# Reading a nanobody interface on CheD

A glycine sits in an exposed helix of the target, and its lack of a side chain leaves room for a binder to come close. The target is the probable chemoreceptor glutamine deamidase CheD from Oxalobacteraceae, and the binder is a nanobody of 119 residues.

Target sequence: MSARCGNRPISDLPDAFEHLPESLPVALRVGARDDGRDDARRIFLEPGDYFVGGQDYVVRTMLGSCVSIVLWHPILRFGAMSHFLLASQPGQPCRRRSGMYADQVMDIMTGALEQAGIAVDQCIAKVFGGGNMFPDFCLPDSLHVGRRNGEAALALVGEHGLRLAAEDLFGVGYRDITFDVRTGDVWVRHSRETS

Starting nanobody: QVQLQESGGGLVQAGGSLRLSCAASGSTGGIFRMGWYRQAPGKLRELVAAIKYLGLARYADSVKGRFTISRDNAKNTVYLQMNSLKAEDTAVYYCNARKLTRGGVAEYWGQGTQVTVSS

Predicted complex (target, then binder):
């Protein structure tokens, strides 16, 4: 289970990169800033937040039926992470893009990487979440939210031509995840189910 | 792994309509694109329409405004509504799906369904 081990998949590194940017933005993120007193900056993502930034950051979130897509450039050690709630916006789309929706946050993150001069296809992807929070209740919409979110994440990764390096999707309960941008590792802790 | 079953083909008069269906079965998780290709005798197989998991569609120029692709993700089924049919639309129509796997992108094809447009 590569997503839980913190191991970097050396076989996934590109053989060569051309036209790598010489400088990168420090961070583009939505959410509360951590205290920043250790060797790395710590960011916690609330639902709808996202992060784009460099190797000094450690990014954490808690996932129920929500999903995180992690994008990481193995040479530049620069990455992105989302915490989206729904696969797509219901009704007519708002003109402002939001981190609440999988399709929109993917556009935000890949757009930010491209603006920094990072070729998105040089990144790897990891996906987490999509849990069933109410396994004893069989309500059609609520039962399928985590599944729809996880399937949307996989589809978005495929549509962007990204290599899927790890996944930890579905099942019952919460996930506490931590993304270390310096290493590309994502640590997953499964929380105990309710009742 | 993934099996694709087309239905809805047949004979129709020019100006008429048909609706094709393609149901995906098996291990369908990770399918990110489904679509329709067609091949007339003596011609290369060409894209007709494709649709992404979240509904974004694209069309060949020759069918824009006449054909509509849609999908029902709960049923893993894609539909092609073909209106204002022309003799030039006569072909075997093939369903296609692309799936993300740990080894990369896997591609699947149906066996095809004949559409014949008579004048």
């Amino acid at each position: 289970m590569s997503a839980r081990c913190g191991n970097r998949p050396i076989s996934d590194l590109p053989d060569a990169f051309e036209h790598l940017p010489e400088s990168l933005p420090v961070a583009l993120r939505v959410g509360a800033r951590d205290d920043g007193r250790d060797d790395a900056r710590r960011i916690f993502l609330e639902p709808g937040d996202y992060f784009v930034g460099g190797q000094d950051y450690v990014v954490r979130t808690m996932l129920g039926s929500c999903v995180s897509i992690v994008l990481w450039h193995p040479i530049l050690r620069f990455g992105a992470m989302s915490h989206f709630l729904l696969a797509s916006q219901p009704g007519q789309p708002c003109r402002r893009r939001s981190g609440m929706y999988a399709d929109q946050v993917m556009d935000i993150m890949t757009g930010a990487l491209e603006q920094a001069g990072i070729a998105v296809d040089q990144c790897i992807a990891k996906v987490f979440g999509g849990g069933n929070m109410f396994p004893d209740f069989c309500l059609p919409d609520s039962l399928h939210v985590g599944r729809r979110n996880g399937e949307a994440a996989l589809a978005l990764v495929g549509e962007h031509g990204l290599r899927l390096a790890a996944e930890d999707l579905f099942g019952v309960g919460y996930r506490d995840i931590t993304f270390d941008v310096r290493t590309g590792d994502v640590w997953v802790r499964h929380s105990r189910e309710t009742s | 792994q993934v099996q694709l079953q087309e239905s809805g083909g047949g004979l129709v008069q020019a100006g008429g309509s048909l609706r094709l269906s393609c149901a995906a079965s098996g291990s369908t998780g990770g399918i990110f694109r489904m679509g329709w290709y067609r091949q007339a005798p003596g011609k290369l197989r060409e894209l007709v329409a494709a649709i992404k998991y979240l509904g974004l569609a694209r069309y060949a120029d020759s069918v824009k405004g006449r054909f509509t692709i849609s999908r029902d993700n709960a049923k893993n089924t894609v539909y092609l509504q073909m209106n204002s049919l022309k003799a030039e639309d006569t072909a075997v129509y093939y369903c296609n799906a692309r799936k993300l796997t740990r080894g990369g992108v896997a591609e699947y094809w149906g066996q095809g369904t004949q559409v014949t447009v008579s004048s």

Numbering runs sequentially along each chain, not by an antibody scheme. All structures and changes in binding here are predictions, and none is a measurement.

The glycine is the target's Gly158, in a helix that also carries Glu151, Ala152, Leu154, Ala155, Val157 and Glu159. A loop with Leu164 and Ala165 follows, then a strand with Glu167. The nanobody meets this surface with its three binding loops, CDR1, CDR2 and CDR3. Each design makes one replacement in the working design, the best so far, and is compared with it.

## 1. What does Phe32 to Ser do in CDR1?

The design ranks far lower. The binder's Phe32 lies against the target's Ala155, Gly158 and Glu159, and with serine the nanobody has no reliably modelled position. Alanine and glycine leave a shallow patch that a flat ring can cover, and serine is probably too small and polar to do so. Phe32 stays.

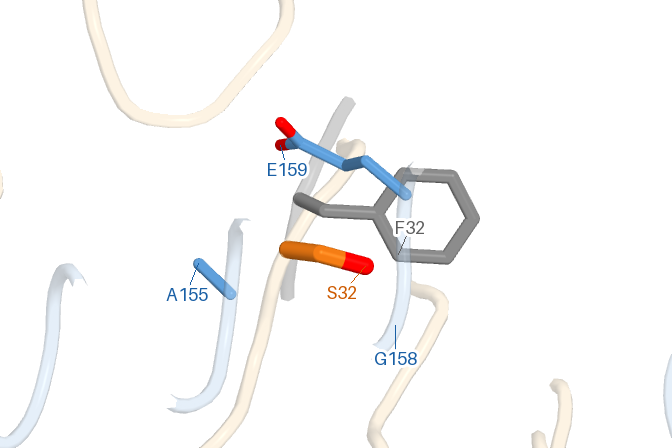
Phe32 to Ser beside Ala155, Gly158 and Glu159, with the old side chain gray, the new one orange and target residues blue. Each close-up shows one of several predicted models, with close polar atoms joined by dashes; the description keeps to bonds found in a majority of the models.

## 2. How does Leu54 to Ile fare in CDR2?

It ranks far lower. The binder's Leu54 rests against the target's Asp103, while the isoleucine version yields no dependable placement. The two side chains are equal in size, but isoleucine branches next to the backbone, which may not suit this loop. Leu54 is kept.

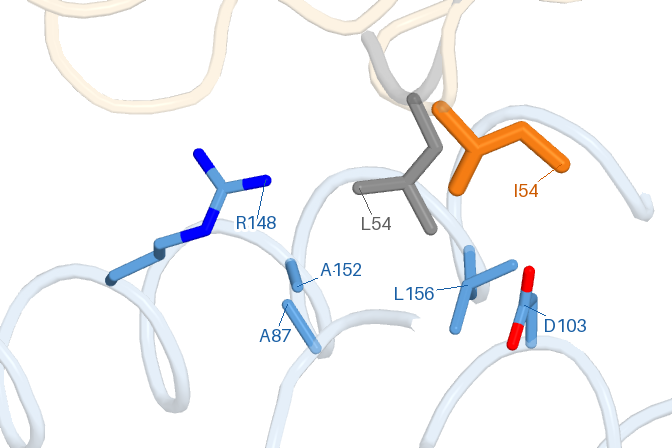
Leu54 to Ile, laid onto the earlier pose, with the target's Ala87, Asp103, Arg148, Ala152 and Leu156.

## 3. What follows from Thr101 to Leu in CDR3?

This design ranks higher. Thr101 has no lasting contact with the target, and leucine only grazes the target's Leu164. Next door, however, the binder's Leu100 adds Leu154 to its contacts with Val157, Gly158 and Leu164. The benefit may be indirect, with the loop seating Leu100 more fully on this nonpolar patch. Leu101 enters the working design.

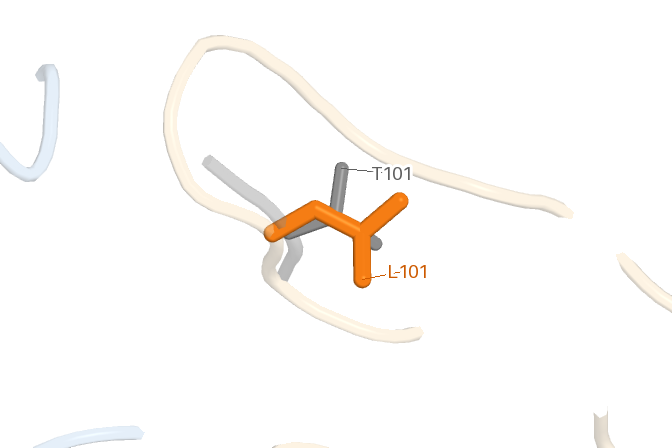
Thr101 to Leu, with no target residue close enough to be drawn.

## 4. Where does Gly29 to Ser in CDR1 rank?

It ranks higher. Gly29 has no steady partner, whereas serine forms a hydrogen bond with the target's Glu151. The pose shifts, and the backbone of the binder's Gly30 bonds to Glu151 too. A carboxylate can accept several hydrogen bonds, so this pair of donors plausibly explains the gain. Ser29 is carried forward alongside Leu101.

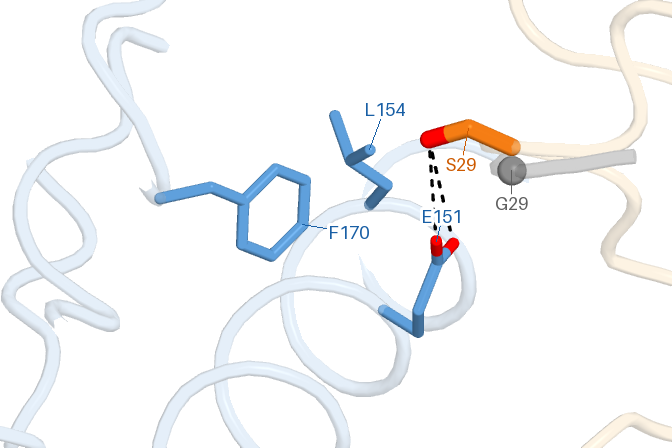
Gly29 to Ser, with the target's Glu151, Leu154 and Phe170.

## 5. What does Arg33 to Pro do in CDR1?

The ranking is about the same. Neither residue keeps a contact with the target, although the pose moves and the binder's Arg102 loses touch with the target's Ala165. Neither that contact nor the charge at position 33 appears essential. Arg33 remains.

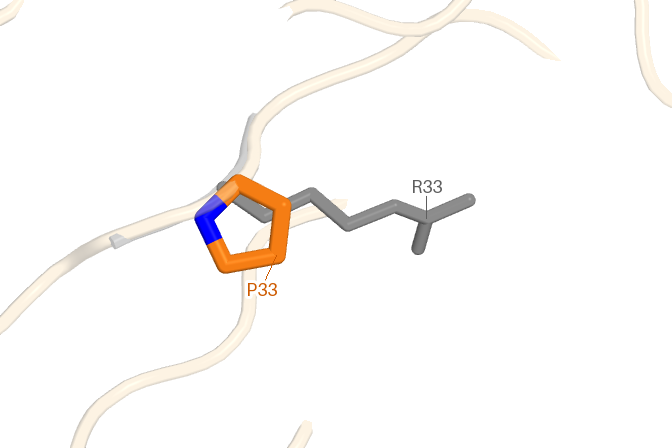
Arg33 to Pro, with no target residue near enough to be shown.

## 6. How does Gly103 to Asp fare in CDR3?

It ranks about level with the working design. The binder's Gly103 just brushes the target's Leu164, while aspartate lies against the target's Arg163 and forms a salt bridge with it. An exposed charge pair often gains little, because both partners give up favorable contact with water, and that may apply here. Gly103 stays.

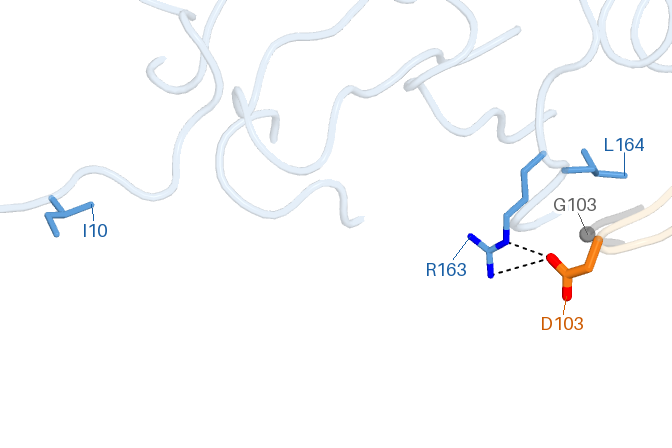
Gly103 to Asp in the binder, with the target's Ile10, Arg163 and Leu164.

## 7. What follows from Gly30 to Lys in CDR1?

The ranking hardly moves. Lysine gives up Gly30's backbone hydrogen bond to the target's Glu151, instead lying along Leu154 and forming a salt bridge with Glu167. As the pose shifts, the binder's Ser29 loses its bond to Glu151 and its Tyr53 gains one. The gains and losses seem to cancel, and Gly30 is retained.

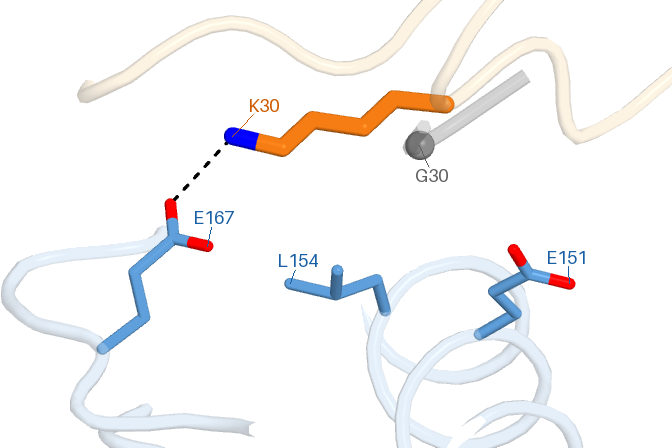
Gly30 to Lys, with the target's Glu151, Leu154 and Glu167.

## 8. Where does Ala106 to Thr in CDR3 rank?

It ranks much the same. Neither side chain holds a target contact, but the pose shifts, separating the binder's Gly30 from the target's Glu151 and its Leu100 from Leu154. The contacts do not explain why these losses cost nothing evident, which argues against crediting too much to either one. Ala106 stays.

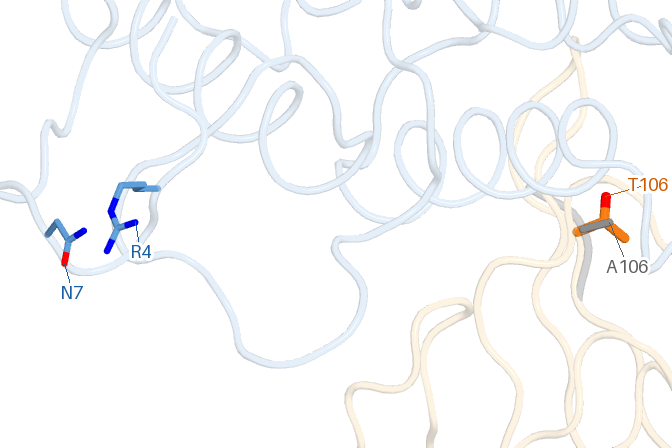
Ala106 to Thr, with the target's Arg4 and Asn7.

## 9. What does Tyr53 to Arg do in CDR2?

The design ranks far lower. The binder's Tyr53 covers the target's Glu151, Ala152 and Ala155, and its backbone forms a hydrogen bond with Glu159. With arginine, the complex cannot be modelled with confidence. A positive charge might seem to suit the two glutamates, but the alanines between them probably need the broad face of a ring. Tyr53 is kept.

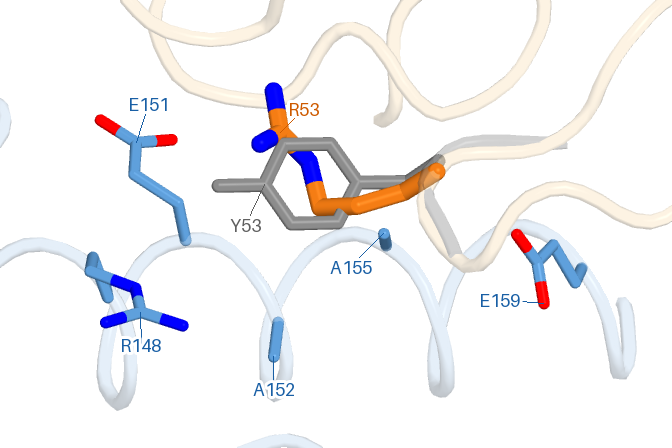
Tyr53 to Arg, laid onto the earlier pose, with the target's Arg148, Glu151, Ala152, Ala155 and Glu159.

## 10. How does Val105 to His fare in CDR3?

There is no clear change in rank. Val105 makes no steady contact, and histidine only skims the target's Gly158. So slight a touch at the rim of the interface probably buries too little surface to matter. Val105 remains.

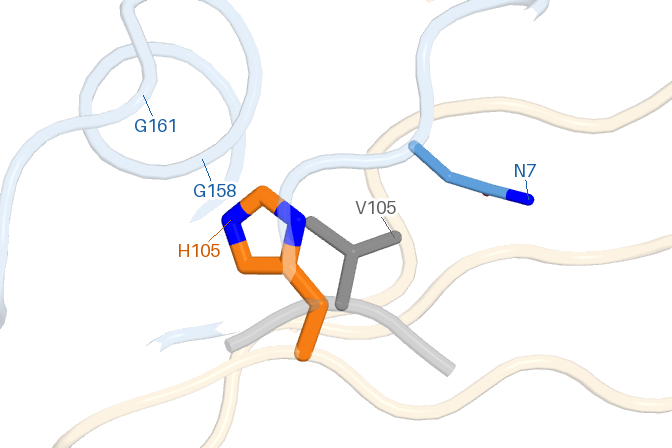
Val105 to His, with the target's Asn7, Gly158 and Gly161.

## 11. What follows from Leu101 to His in CDR3?

The two designs rank about equally. Histidine loses leucine's faint contact with the target's Leu164 and makes no lasting one of its own. This suggests that the gain in design 3 owes little to that contact, and perhaps more to removing threonine, whose branch beside the backbone can restrict a loop. Leu101 stays.

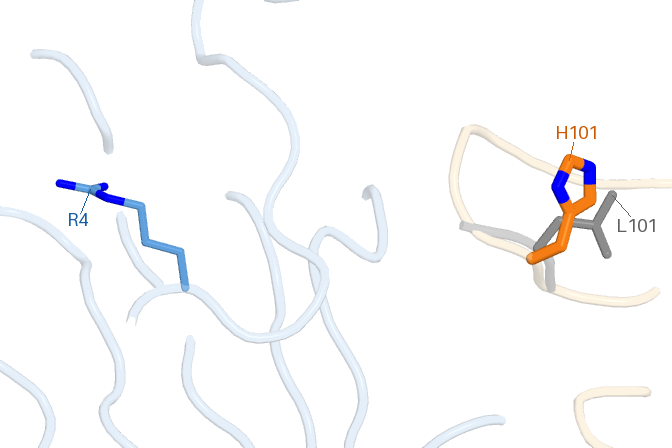
Leu101 to His, with the target's Arg4.

## 12. Where does Gly30 to Tyr in CDR1 rank?

It ranks far lower. Tyrosine trades Gly30's backbone bond to the target's Glu151 for contact with Leu154 and Glu167, including a hydrogen bond to the latter. The pose shifts, and the binder's Tyr53 again takes over from Ser29 in bonding to Glu151.

Lysine makes nearly the same trade without penalty, so the contacts alone do not account for the drop. Possibly a rigid, neutral ring compensates less well than a flexible chain carrying a positive charge. Gly30 is kept.

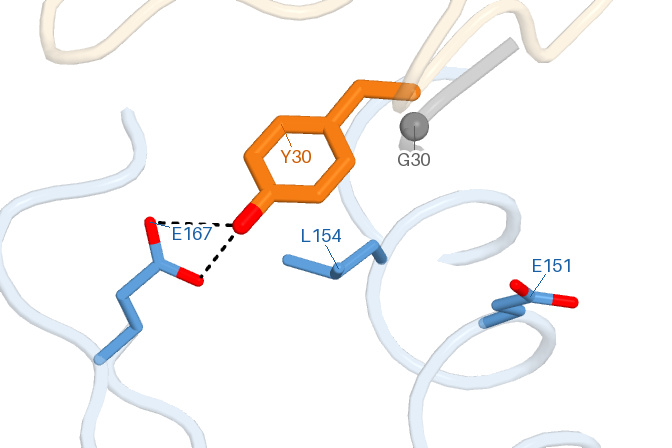
Gly30 to Tyr, with the target's Glu151, Leu154 and Glu167.

## 13. What does Arg102 to Lys do in CDR3?

The rank is essentially unchanged. The binder's Arg102 lies against the target's Leu164 and Ala165, and lysine keeps only the Ala165 contact. Both are long and positively charged, and arginine's broader tip appears dispensable here. Arg102 remains.

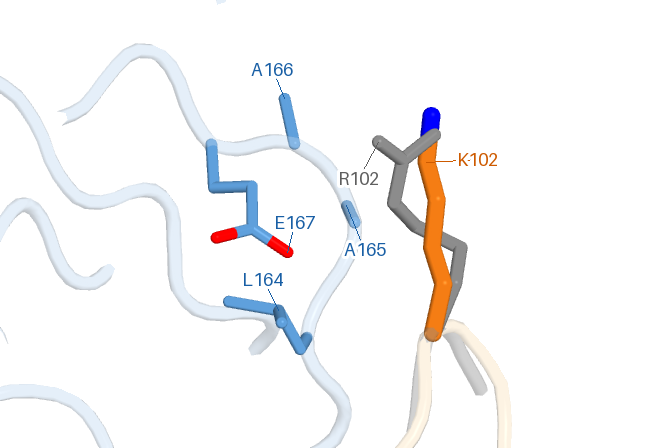
Arg102 to Lys, with the target's Leu164, Ala165, Ala166 and Glu167.

## 14. How does Phe32 to Leu fare in CDR1?

This design ranks far lower. Phenylalanine's contacts with the target's Ala155, Gly158 and Glu159 give way to an uncertain placement of the nanobody. Leucine is nonpolar, so that property alone seems insufficient. Its smaller, branched shape probably covers the shallow patch less well than a ring. Phe32 stays.

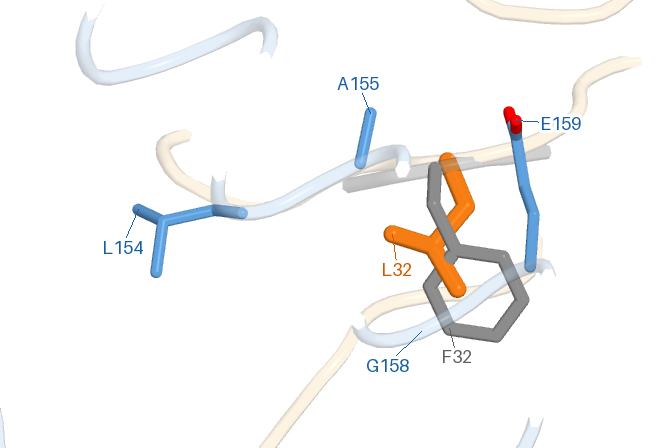
Phe32 to Leu, with the target's Leu154, Ala155, Gly158 and Glu159.

## 15. What follows from Phe32 to Tyr in CDR1?

The design holds about the same rank. Tyrosine meets the same target residues as phenylalanine: Ala155, Gly158 and Glu159. Set beside serine and leucine, it points to the aromatic ring as the feature that counts, with the added hydroxyl making no evident difference. The working design keeps Phe32.

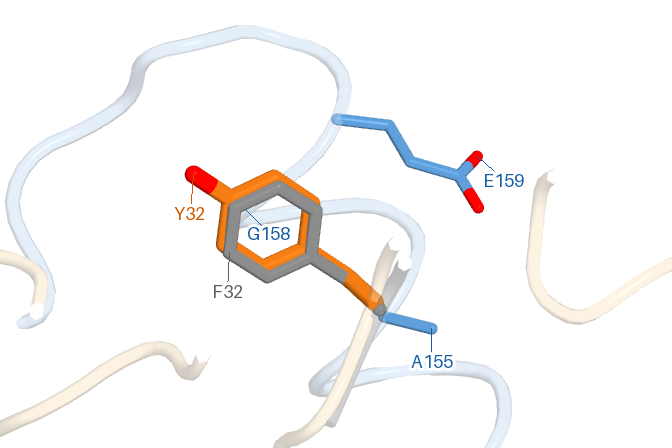
Phe32 to Tyr, with the target's Ala155, Gly158 and Glu159.

## 16. Where does Phe32 to Glu in CDR1 rank?

It ranks far lower. The ring over the target's Ala155, Gly158 and Glu159 is gone, and no trustworthy binding arrangement emerges. Glutamate would also bring a negative charge near Glu159, though serine and leucine suggest that losing the ring is enough to explain the drop. Phe32 is retained.

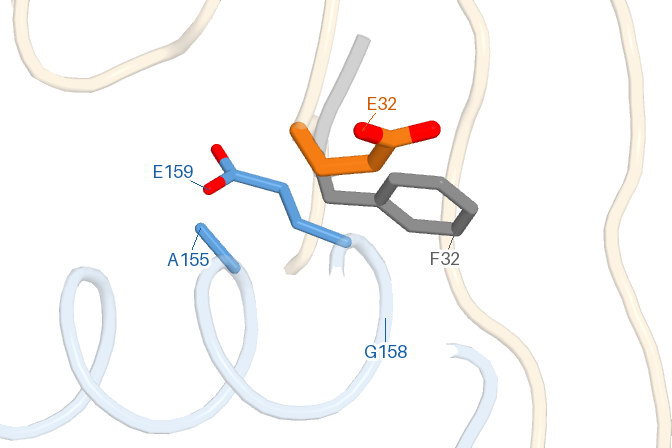
Phe32 to Glu, with the target's Ala155, Gly158 and Glu159.

## 17. What does Leu54 to Val do in CDR2?

The design ranks lower. Valine loses leucine's contact with the target's Asp103, touching Ala152 and Leu156 instead and making a backbone hydrogen bond to Glu159. Like isoleucine, it branches next to the backbone, which may be their shared drawback, although the penalty is milder for the smaller valine. Leu54 stays.

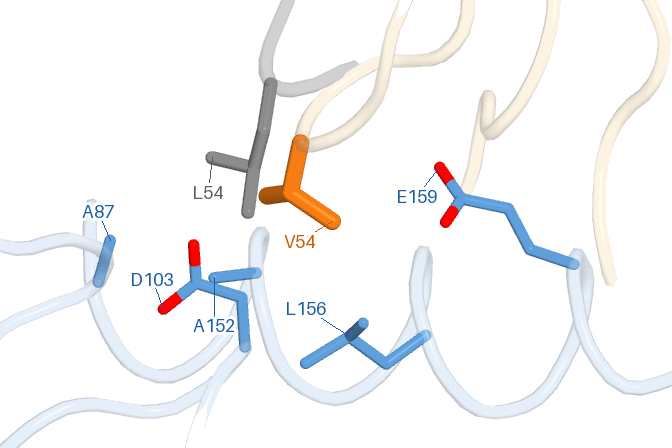
Leu54 to Val, with the target's Ala87, Asp103, Ala152, Leu156 and Glu159.

## 18. How does Gly104 to Tyr fare in CDR3?

It ranks lower. Neither residue has a steady contact with the target, so the contacts offer no explanation. Glycine may allow the loop a bend that tyrosine makes less comfortable. Gly104 is kept.

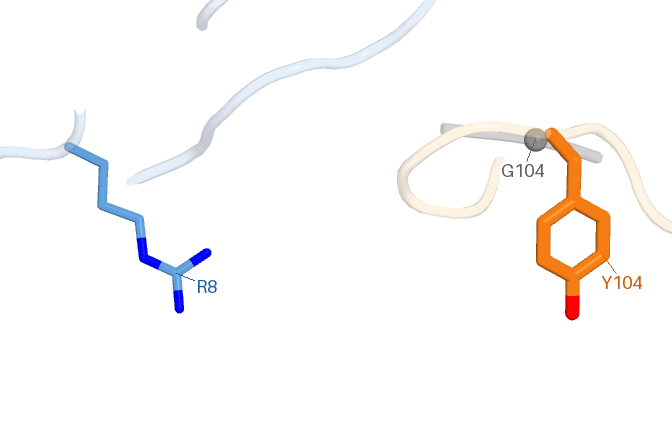
Gly104 to Tyr, with the target's Arg8.

## The final design and what the target wants

The best design overall is design 4, which carries Thr101 to Leu and Gly29 to Ser. It ranks far higher than the starting nanobody, and its interface is predicted with moderate confidence.

Final nanobody: QVQLQESGGGLVQAGGSLRLSCAASGSTSGIFRMGWYRQAPGKLRELVAAIKYLGLARYADSVKGRFTISRDNAKNTVYLQMNSLKAEDTAVYYCNARKLLRGGVAEYWGQGTQVTVSS

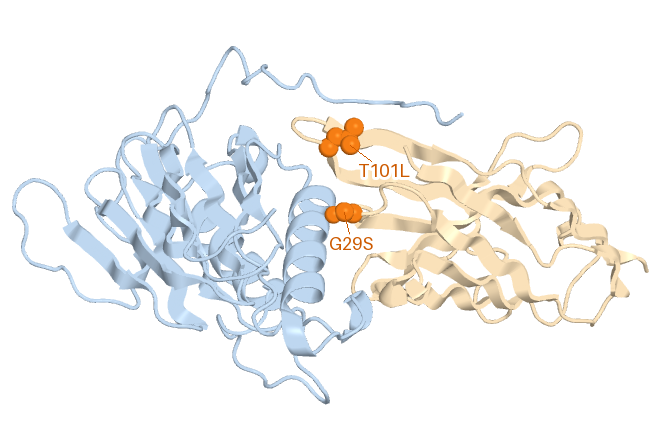
The whole final complex, with the target pale blue, the binder pale orange and the side chains that differ from the start as orange spheres.

The predictions favor a binder that lays two aromatic rings on the small residues of the target's helix. Position 32 takes phenylalanine or tyrosine over Ala155 and Gly158, and Tyr53 covers Ala152 and Ala155. Beside them, leucine is the preferred residue of those tried at position 54, against the target's Asp103. The binder's Leu100 sits on Leu154, Val157, Gly158 and Leu164, and its Lys52 lies against Glu159, though neither is varied here.

At the edge of this core, the predictions favor a small hydrogen-bond donor, Ser29, facing the target's Glu151, with glycine or lysine at position 30. Leucine or histidine serves at binder position 101, and arginine or lysine at 102. The added salt bridges to the target's Arg163 and Glu167 bring no net predicted gain.

In these predictions, the changes to avoid are giving up the ring at binder position 32 or 53, branching next to the backbone at 54, and putting a bulky tyrosine in place of Gly30 or Gly104.